Editing a nanobody against a bacterial luciferase-like protein

The target was a bacterial luciferase-like domain-containing protein.

Target sequence: MWVPVTGSKETIEWAGRHDIPITPGLLPIRGVREDIIRYYARCLAAHGHRLTPDHLIIQASAYVADSKAQAVKEAGPYLLYFNRTLFSHGNITEADLQRDAGYLSAGSYDYMRPENLPFVSGARERYRDMTMADVEREAEHWPYGTADEVTERLIEAADHAGASTVLINLNRGAMPHEQFVEQLRRFGAKVLPALQAHTVTRVPLA

Starting nanobody, numbered sequentially along the chain: QVQLVESGGGLVQAEGSLRLSCLVSGDTIEKHMVGWYRQAPGKQREFVARISSRGSIRYADSVRGRFTISKDNSKKTLYLQMGSLQPEDTAVYYCRLLKGGPYWGQGTQVTVSS

Backbone model:
Amino acid sequence: MWVPVTGSKETIEWAGRHDIPITPGLLPIRGVREDIIRYYARCLAAHGHRLTPDHLIIQASAYVADSKAQAVKEAGPYLLYFNRTLFSHGNITEADLQRDAGYLSAGSYDYMRPENLPFVSGARERYRDMTMADVEREAEHWPYGTADEVTERLIEAADHAGASTVLINLNRGAMPHEQFVEQLRRFGAKVLPALQAHTVTRVPLA
Amino acid sequence: QVQLVESGGGLVQAEGSLRLSCLVSGDTIEKHMVGWYRQAPGKQREFVARISSRGSIRYADSVRGRFTISKDNSKKTLYLQMGSLQPEDTAVYYCRLLKGGPYWGQGTQVTVSS
């Protein structure tokens, strides 16, 4: 069992108390993820637990094609659709950080470094107004490309986070069924065996 | 057919050194991720070191500072220089080439006596 963590300290504290693995953050924003993991490590230690790679699950969007340029061309419109229509409504606003908002309480993010708070609060407008040029820029860092490029980037991401588990999203939304099934086949045949052979032995922030 | 053949394993005393080699035949190693993994008896195969397709190097924490990975693209050979060996380093060592999926060598035994 593991718990999705958007960043509120109440969720992190609960997971740390119960020795429950987490997925740190909705987005792969490095500074935000680091702050979550650092706080989670303190919560685990306060209850006699130790942070290990088995405590961490990272999420990645991946797409396998004949080249990175082709992967971005094929998957990019679906990523743009997701960001502009689906994901832009899930982020916390600046006002939410200043008051209770739904399940949040005042101070739920007081453990974070101040420079990371804008990435928690300010994303809604950025994702709503995202263009294909923005997708192309972000995709430079995502595991999009040939099977080997995807595998290499996922291994690097797992090592950087210290996570023993990666949740792979091959369809951000609206992808035709046959295209998605082909992605499952390519990923399972050419990427997954190399990922399963890789072991993460330490959490760098522990 | 791509084939990987490890060599250079053996028995060594603690604090000793060994150099492993992996010869790749049937393809190049330039612009491909290559690496070393190891498997101790009764354990899962674990990462040791890698060189990315762009040339960046990464080590497992357990070997950082003691092991050095290198390659010679013209000789199609991957190397692992192992220093300050400890009994915990005893394992079968495998090289791997990533090209449309993983290719593995047969492995070479390294045994470190206390």
């Amino acid at each position: 069992m593991w718990v999705p963590v958007t960043g509120s300290k109440e969720t992190i504290e609960w997971a740390g108390r119960h020795d429950i693995p987490i997925t740190p953050g909705l987005l792969p924003i490095r500074g935000v993820r680091e702050d979550i993991i650092r706080y989670y490590a303190r919560c685990l230690a306060a209850h006699g637990h130790r942070l290990t790679p088995d405590h961490l699950i990272i999420q990645a969007s991946a797409y396998v094609a004949d080249s990175k340029a082709q992967a971005v061309k094929e998957a990019g419109p679906y990523l743009l659709y997701f960001n502009r229509t689906l994901f832009s409504h899930g982020n916390i606003t600046e006002a939410d950080l200043q008051r209770d908002a739904g399940y949040l309480s005042a101070g739920s993010y007081d453990y974070m470094r101040p420079e990371n708070l804008p990435f928690v609060s300010g994303a809604r407008e950025r994702y709503r107004d995202m263009t294909m040029a923005d997708v192309e820029r972000e995709a430079e860092h995502w595991p999009y490309g040939t099977a080997d490029e995807v595998t290499e980037r996922l291994i690097e991401a797992a090592d950087h986070a210290g996570a023993s588990t990666v949740l792979i999203n091959l369809n951000r939304g609206a992808m035709p069924h046959e295209q998605f099934v082909e992605q499952l086949r390519r990923f399972g045949a050419k990427v997954l065996p190399a990922l399963q052979a890789h072991t993460v032995t330490r959490v760098p922030l522990a | 057919q791509v084939q990987l053949v490890e060599s250079g394993g053996g028995l060594v005393q603690a604090e000793g050194s060994l150099r492993l080699s992996c010869l790749v035949s049937g393809d190049t190693i330039e612009k491909h991720m290559v690496g070393w993994y190891r498997q101790a008896p009764g354990k899962q195969r674990e990462f040791v070191a890698r060189i990315s397709s762009r040339g960046s190097i990464r080590y497992a924490d357990s070997v950082r500072g003691r092991f050095t990975i290198s390659k010679d693209n013209s000789k199609k050979t991957l190397y692992l220089q192992m220093g300050s060996l400890q009994p915990e380093d005893t394992a079968v060592y495998y090289c791997r080439l990533l090209k449309g999926g993983p290719y593995w060598g047969q492995g070479t035994q390294v045994t470190v006596s206390s």

All structures and binding effects here were computed rather than measured, and the predictions may be mistaken.

The first design was M33K/R58H/R96T/G100Y. The nanobody's M33 rested on target E152, its R58 hydrogen-bonded to the backbone of target D159, and its R96 grazed target I155 and A194. The backbone of G100 hydrogen-bonded to target D148. Incorporating these edits was predicted to reduce affinity sharply, so the starting nanobody remained the parent. No reliable complex emerged, and the blame could not be assigned to one edit.

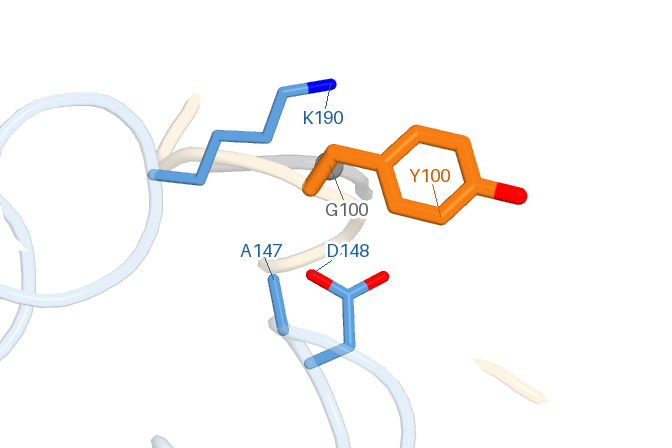
G100Y overlaid on the parent's pose near target D148 and K190, with old side chains gray, new ones orange and target residues blue. Here and below, any dashes link polar atoms that lie close in one sampled model; the discussion ignores those that don't recur across predictions.

K99N/P102I changed two CDR3 residues: K99 brushed target D148, while P102 lay against target P193 and A194. Taken together, the edits appeared to disfavor binding strongly in the model, which gave no dependable pose. Losing a positive charge near D148, or the proline's restraint on the loop, may have mattered.

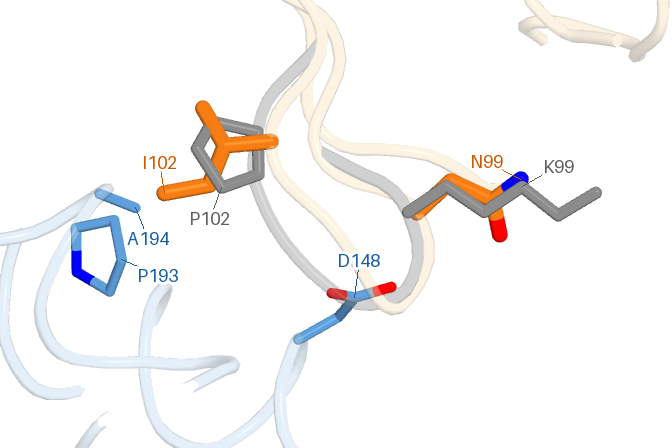
K99N/P102I overlaid on the parent's pose beside target D148, P193 and A194.

L98G removed a CDR3 side chain that sat against target D148 and T151. With this edit, the nanobody was predicted to bind far less tightly, and its placement became uncertain. Glycine offers no side chain to bury and loosens the backbone, so the leucine probably supplied both packing and loop shape.

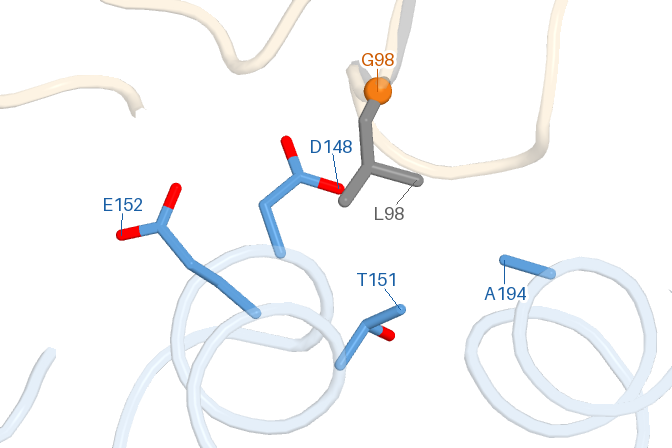
L98G overlaid on the parent's pose near target D148 and T151.

R50Y/R58A/R96I/G100Y replaced R50, which formed a salt bridge with target D159, along with R58, which also held that residue. It altered the lightly engaged R96 and the D148-binding G100 as well. Introduced into the parent, the set was a major predicted setback, with no trustworthy pose. Stripping both arginines from an acidic patch was a plausible cause, though untested separately.

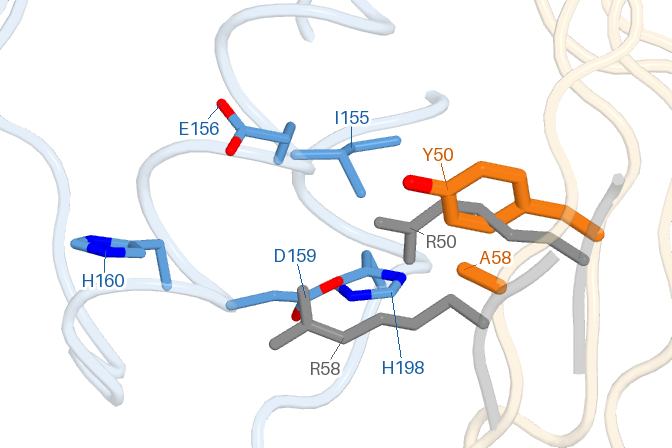
R50Y/R58A near target E156, D159 and H160.

R50F/R54Y/R96W/L98Y put aromatics at four positions. R50 had paired with target D159 and R54 with target E152 and E156, while R96 skimmed target I155 and A194 and L98 covered target D148 and T151. The combination was expected to weaken binding greatly, and no convincing complex formed. Neutral rings cannot replace salt bridges, and their bulk may have crowded the interface.

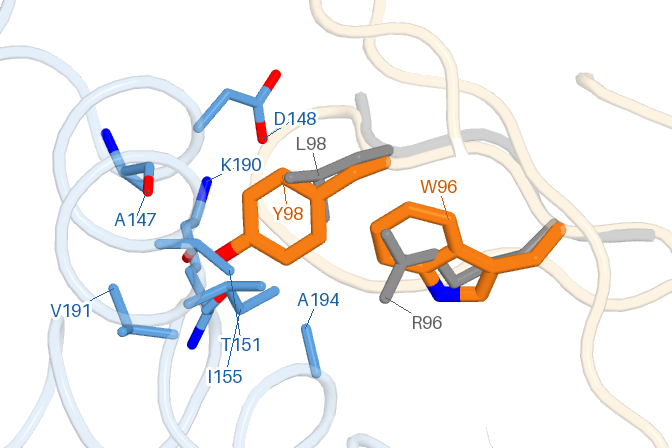
R96W/L98Y overlaid on the parent's pose near target D148, T151, I155 and A194.

In S52D/S53G/L98Y/P102S, the old S52 lightly touched target E152 and E156, and S53 hydrogen-bonded to E152 through both backbone and side chain. L98 and P102 provided CDR3 packing. Incorporating the edits caused a steep fall in predicted affinity and left the pose unresolved. An aspartate beside two glutamates would likely be repelled, although the lost hydroxyl and altered packing could also have contributed.

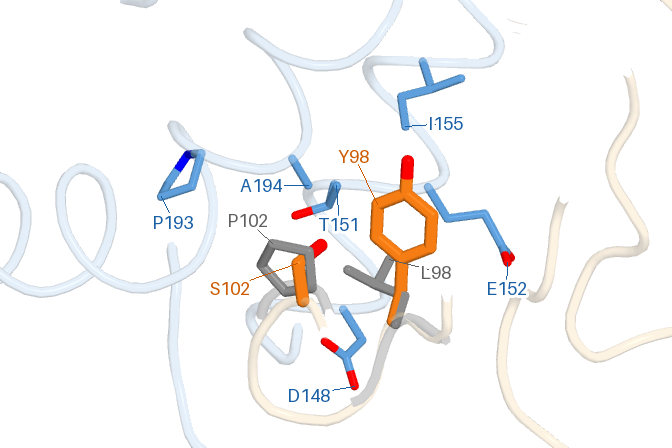
L98Y/P102S overlaid on the parent's pose near target T151, P193 and A194.

R50K/S53F/R54K/L98Y exchanged the arginines bridging to target D159, E152 and E156 for lysines, and put rings in place of S53, at target E152, and L98, at target T151. As a group, these appeared highly unfavorable in the prediction, with no settled pose. Keeping the positive charges was not enough, perhaps because lysine hydrogen-bonds differently or because the rings did not fit.

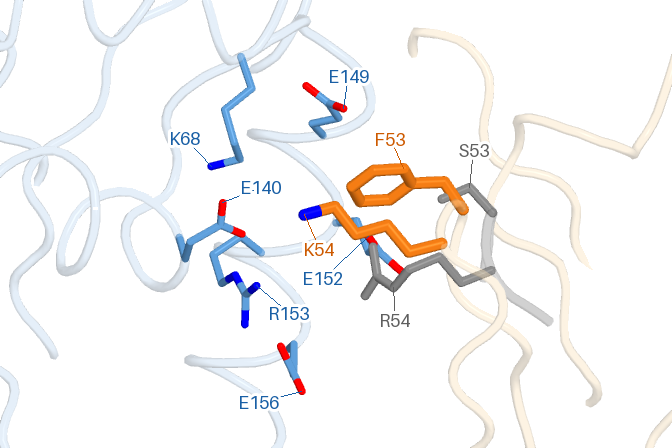
S53F/R54K near target E149, E152, R153 and E156.

M33Y/R58N/L98N/G101K altered the residues against target E152, D159 and T151, plus G101, whose backbone hydrogen-bonded to target D148. With these edits, the nanobody was modelled as binding much less tightly and could not be placed reliably. A polar residue at 98 may have been costly, given the result with glycine there, but the edits could not be separated.

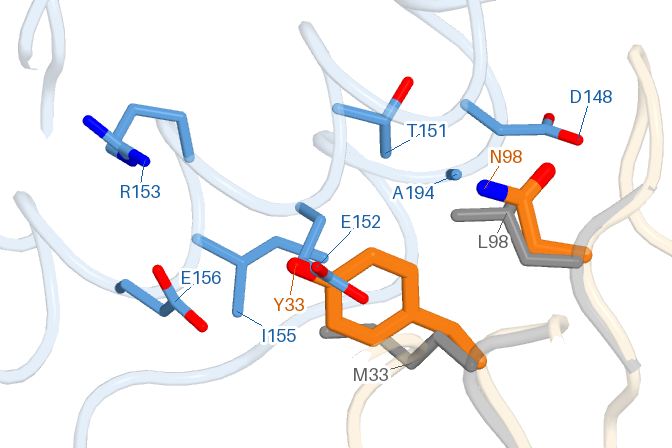
M33Y/L98N overlaid on the parent's pose near target T151, E152 and I155.

P102F replaced only the proline lying on target P193 and A194. Introduced into the starting nanobody, it was a large improvement for predicted binding, and this design became the parent. F102 packed against target A194 and A197, and L98 gained contact with target E152. Small alanines leave room on a helix surface, and the ring probably covered that nonpolar patch better than proline. The gain came despite lost contacts from R45 to target T199, F47 to target H198 and G101 to target D148.

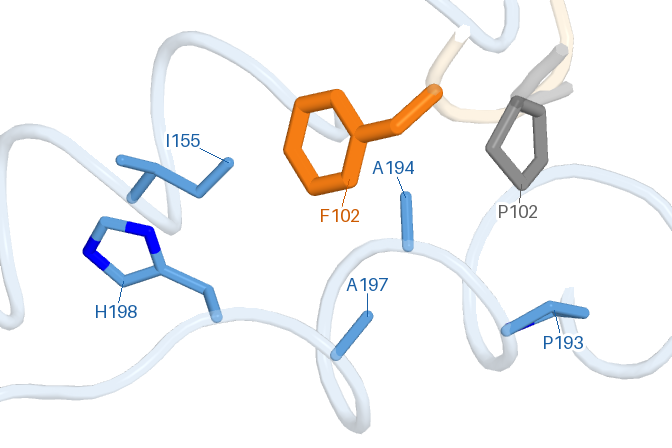
P102F among target I155, P193, A194, A197 and H198.

S52P/S53G/K99Y/G100L changed S52 and K99, both marginal contacts, together with S53 and G100, which hydrogen-bonded to target E152 and D148. It was expected to weaken binding severely, and yielded no credible pose. Adding a proline and exchanging glycines in and out may have distorted both loops.

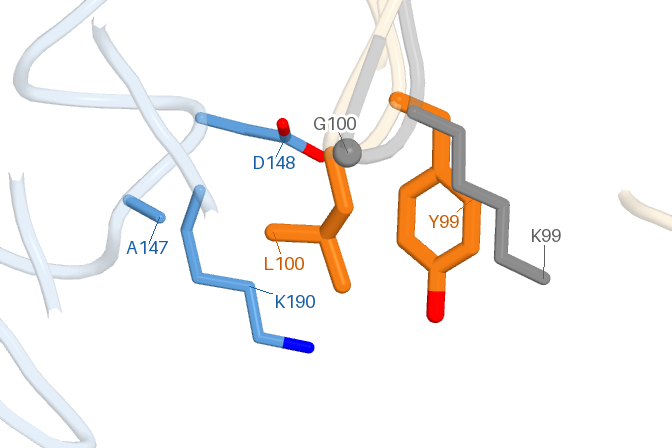
K99Y/G100L overlaid on the parent's pose near target A147, D148 and K190.

M33F/R96Q changed the methionine on target E152 and an arginine that now just reached target H198. Incorporating the pair boosted predicted affinity, and both edits were carried forward. F33 packed on target I155 as well as E152, whereas Q96 made no consistent contact. Framework residues Y37 and F47 settled against H198, Y37 with a hydrogen bond, while L98 lost its contact with E152. The ring may have extended the hydrophobic packing, or the shorter glutamine may have made room around H198.

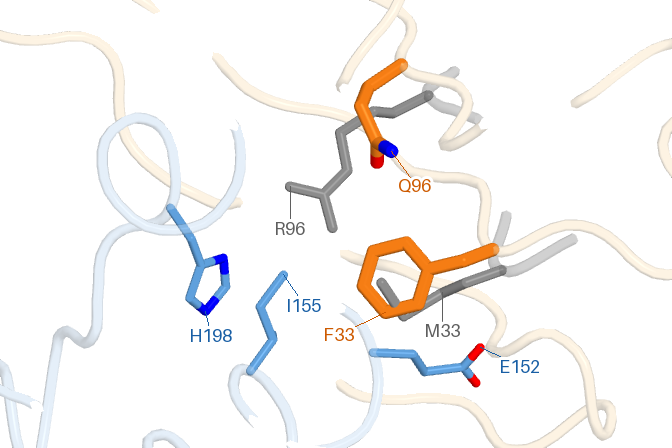
M33F/R96Q with target E152, I155 and H198.

H32R/S52R/R54S/S56K involved H32 and S56, neither in steady contact, S52 at the edge of target E152 and E156, and R54, which bridged to those glutamates but lay near the like-charged target R153. Taken together, the edits appeared to favor binding in the model, and this design became the parent. R52 packed on both glutamates and formed a salt bridge with E156. S54 grazed E152, R32 grazed target D148, and K56 stayed clear. R50 and R58 also gained bridges to E156, although R58 gave up its polar bonds to target D159, and R45 regained its backbone bond to target T199. Gathering arginines around E156 likely helped, but no single edit could take the credit.

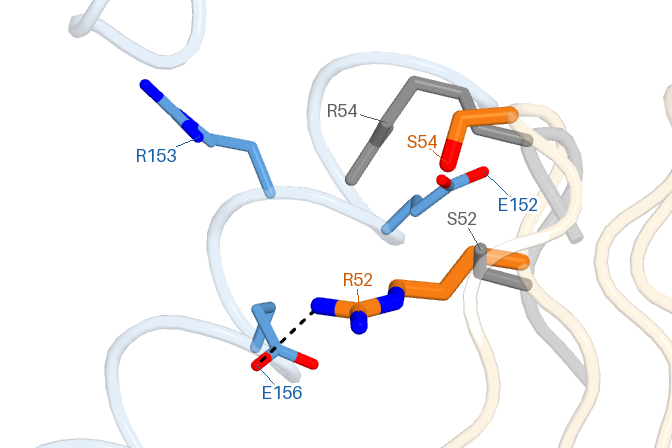
S52R/R54S beside target E152, R153 and E156.

R50S/G101R removed the arginine bridging target E156 and D159 and added one at G101, which skimmed target D148, K190 and A194. With these edits, the nanobody was predicted to bind far less tightly. S50 hardly reached E156, and R101 found no stable partner. The pose shifted, breaking the framework contacts with target H198 and T199. The lost salt bridges were a likely cause, suggesting that where a charge sat mattered more than net charge.

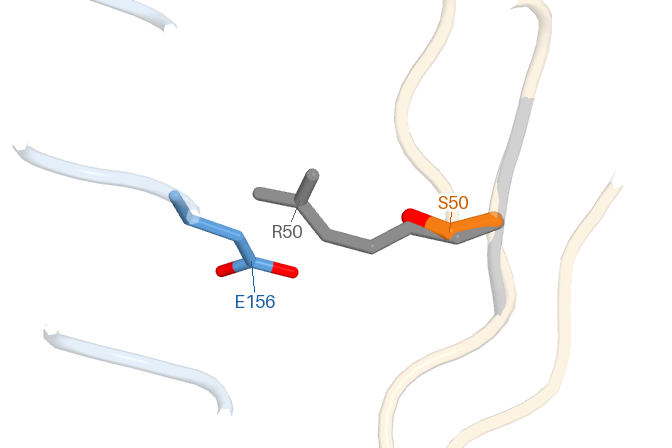
R50S beside target E156, with the parent laid onto the new pose.

F33G/S53N removed the ring on target E152 and I155 and replaced the serine hydrogen-bonded to E152. Introduced into the parent, the pair was a large setback for predicted binding. Both new residues made only glancing contacts, and the nanobody shifted, losing its hold on target H198 and T199. R50 picked up a salt bridge to E152, but this apparently could not offset the lost packing and hydrogen bonds.

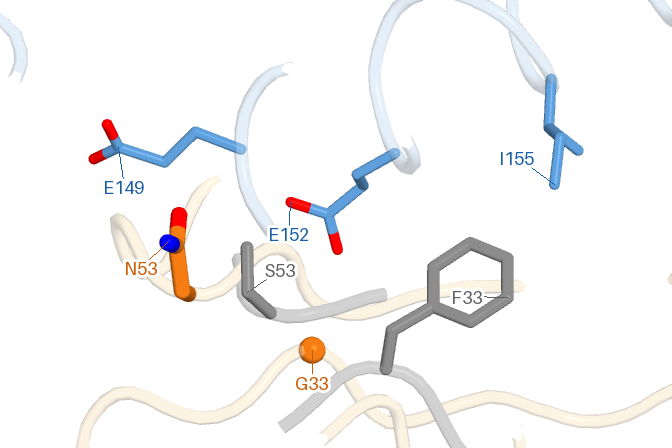
F33G/S53N near target E149, E152 and I155.

F102W enlarged the ring that by now lay on target I155, A194 and A197. It was expected to weaken binding, and was not kept. W102 still packed on I155 and A194 and added a hydrogen bond to the A194 backbone, but left A197. F33 lost its contact with I155, and Y37 with target H198. The indole was probably too large, disturbing neighbors worth more than its new bond.

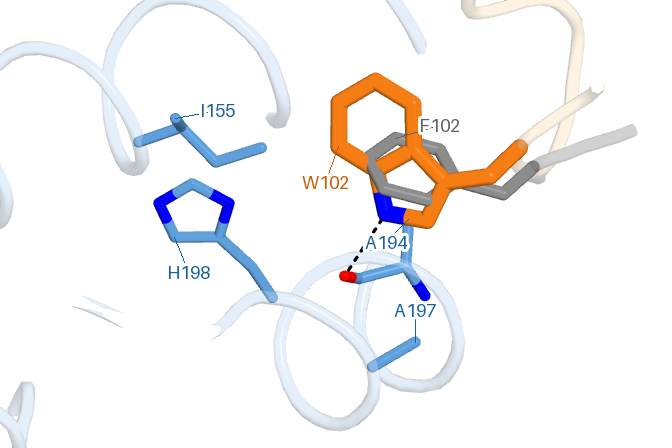
F102W among target I155, A194, A197 and H198.

S54R restored the original arginine where serine just touched target E152. Incorporating it left predicted affinity about the same, and the parent was retained. R54 likewise only grazed E152 and did not recover its old salt bridges, perhaps because R52 now occupied that space. Removing R54 was therefore unlikely to explain the earlier gain.

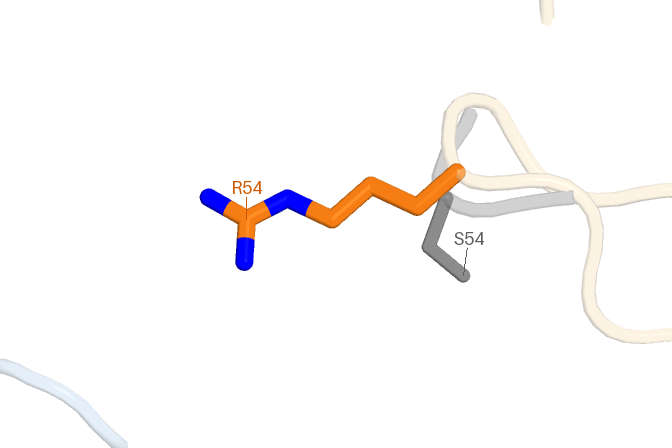
S54R, with no target residue close enough to be drawn.

The best design was the starting nanobody with H32R/M33F/S52R/R54S/S56K/R96Q/P102F. It was predicted to bind far better than the start, with a confidently modelled interface.

Final sequence: QVQLVESGGGLVQAEGSLRLSCLVSGDTIEKRFVGWYRQAPGKQREFVARIRSSGKIRYADSVRGRFTISKDNSKKTLYLQMGSLQPEDTAVYYCQLLKGGFYWGQGTQVTVSS

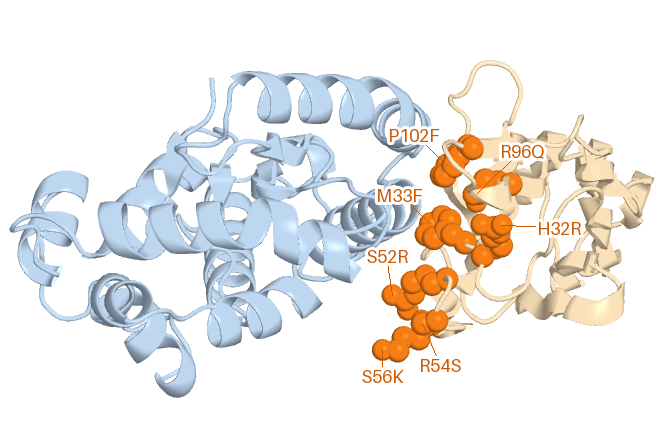
The final complex, with the target pale blue, the nanobody pale orange and side chains that differ from the start as orange spheres.

The predictions favored a binder that met the target's acidic helix with well-placed polar groups: arginines at 50, 52 and 58 around target E156 and D159, serine at 53 bonded to target E152, and the G100 backbone bonded to target D148. Beside these, they favored closely fitted hydrophobic residues: phenylalanine at 102 over target I155, A194 and A197, leucine at 98 against target D148 and T151, and phenylalanine at 33 on E152 and I155. The framework completed the interface, with Y37 and F47 on target H198, the R45 backbone on target T199 and D61 paired with target R202. Position 54 accepted serine or arginine.

The clearest things to avoid were glycine at 98 and tryptophan at 102. Replacing R50, S53 or G100 also always accompanied weaker predicted binding, though only in combined edits, and an added arginine with no acidic partner did not make up for lost salt bridges.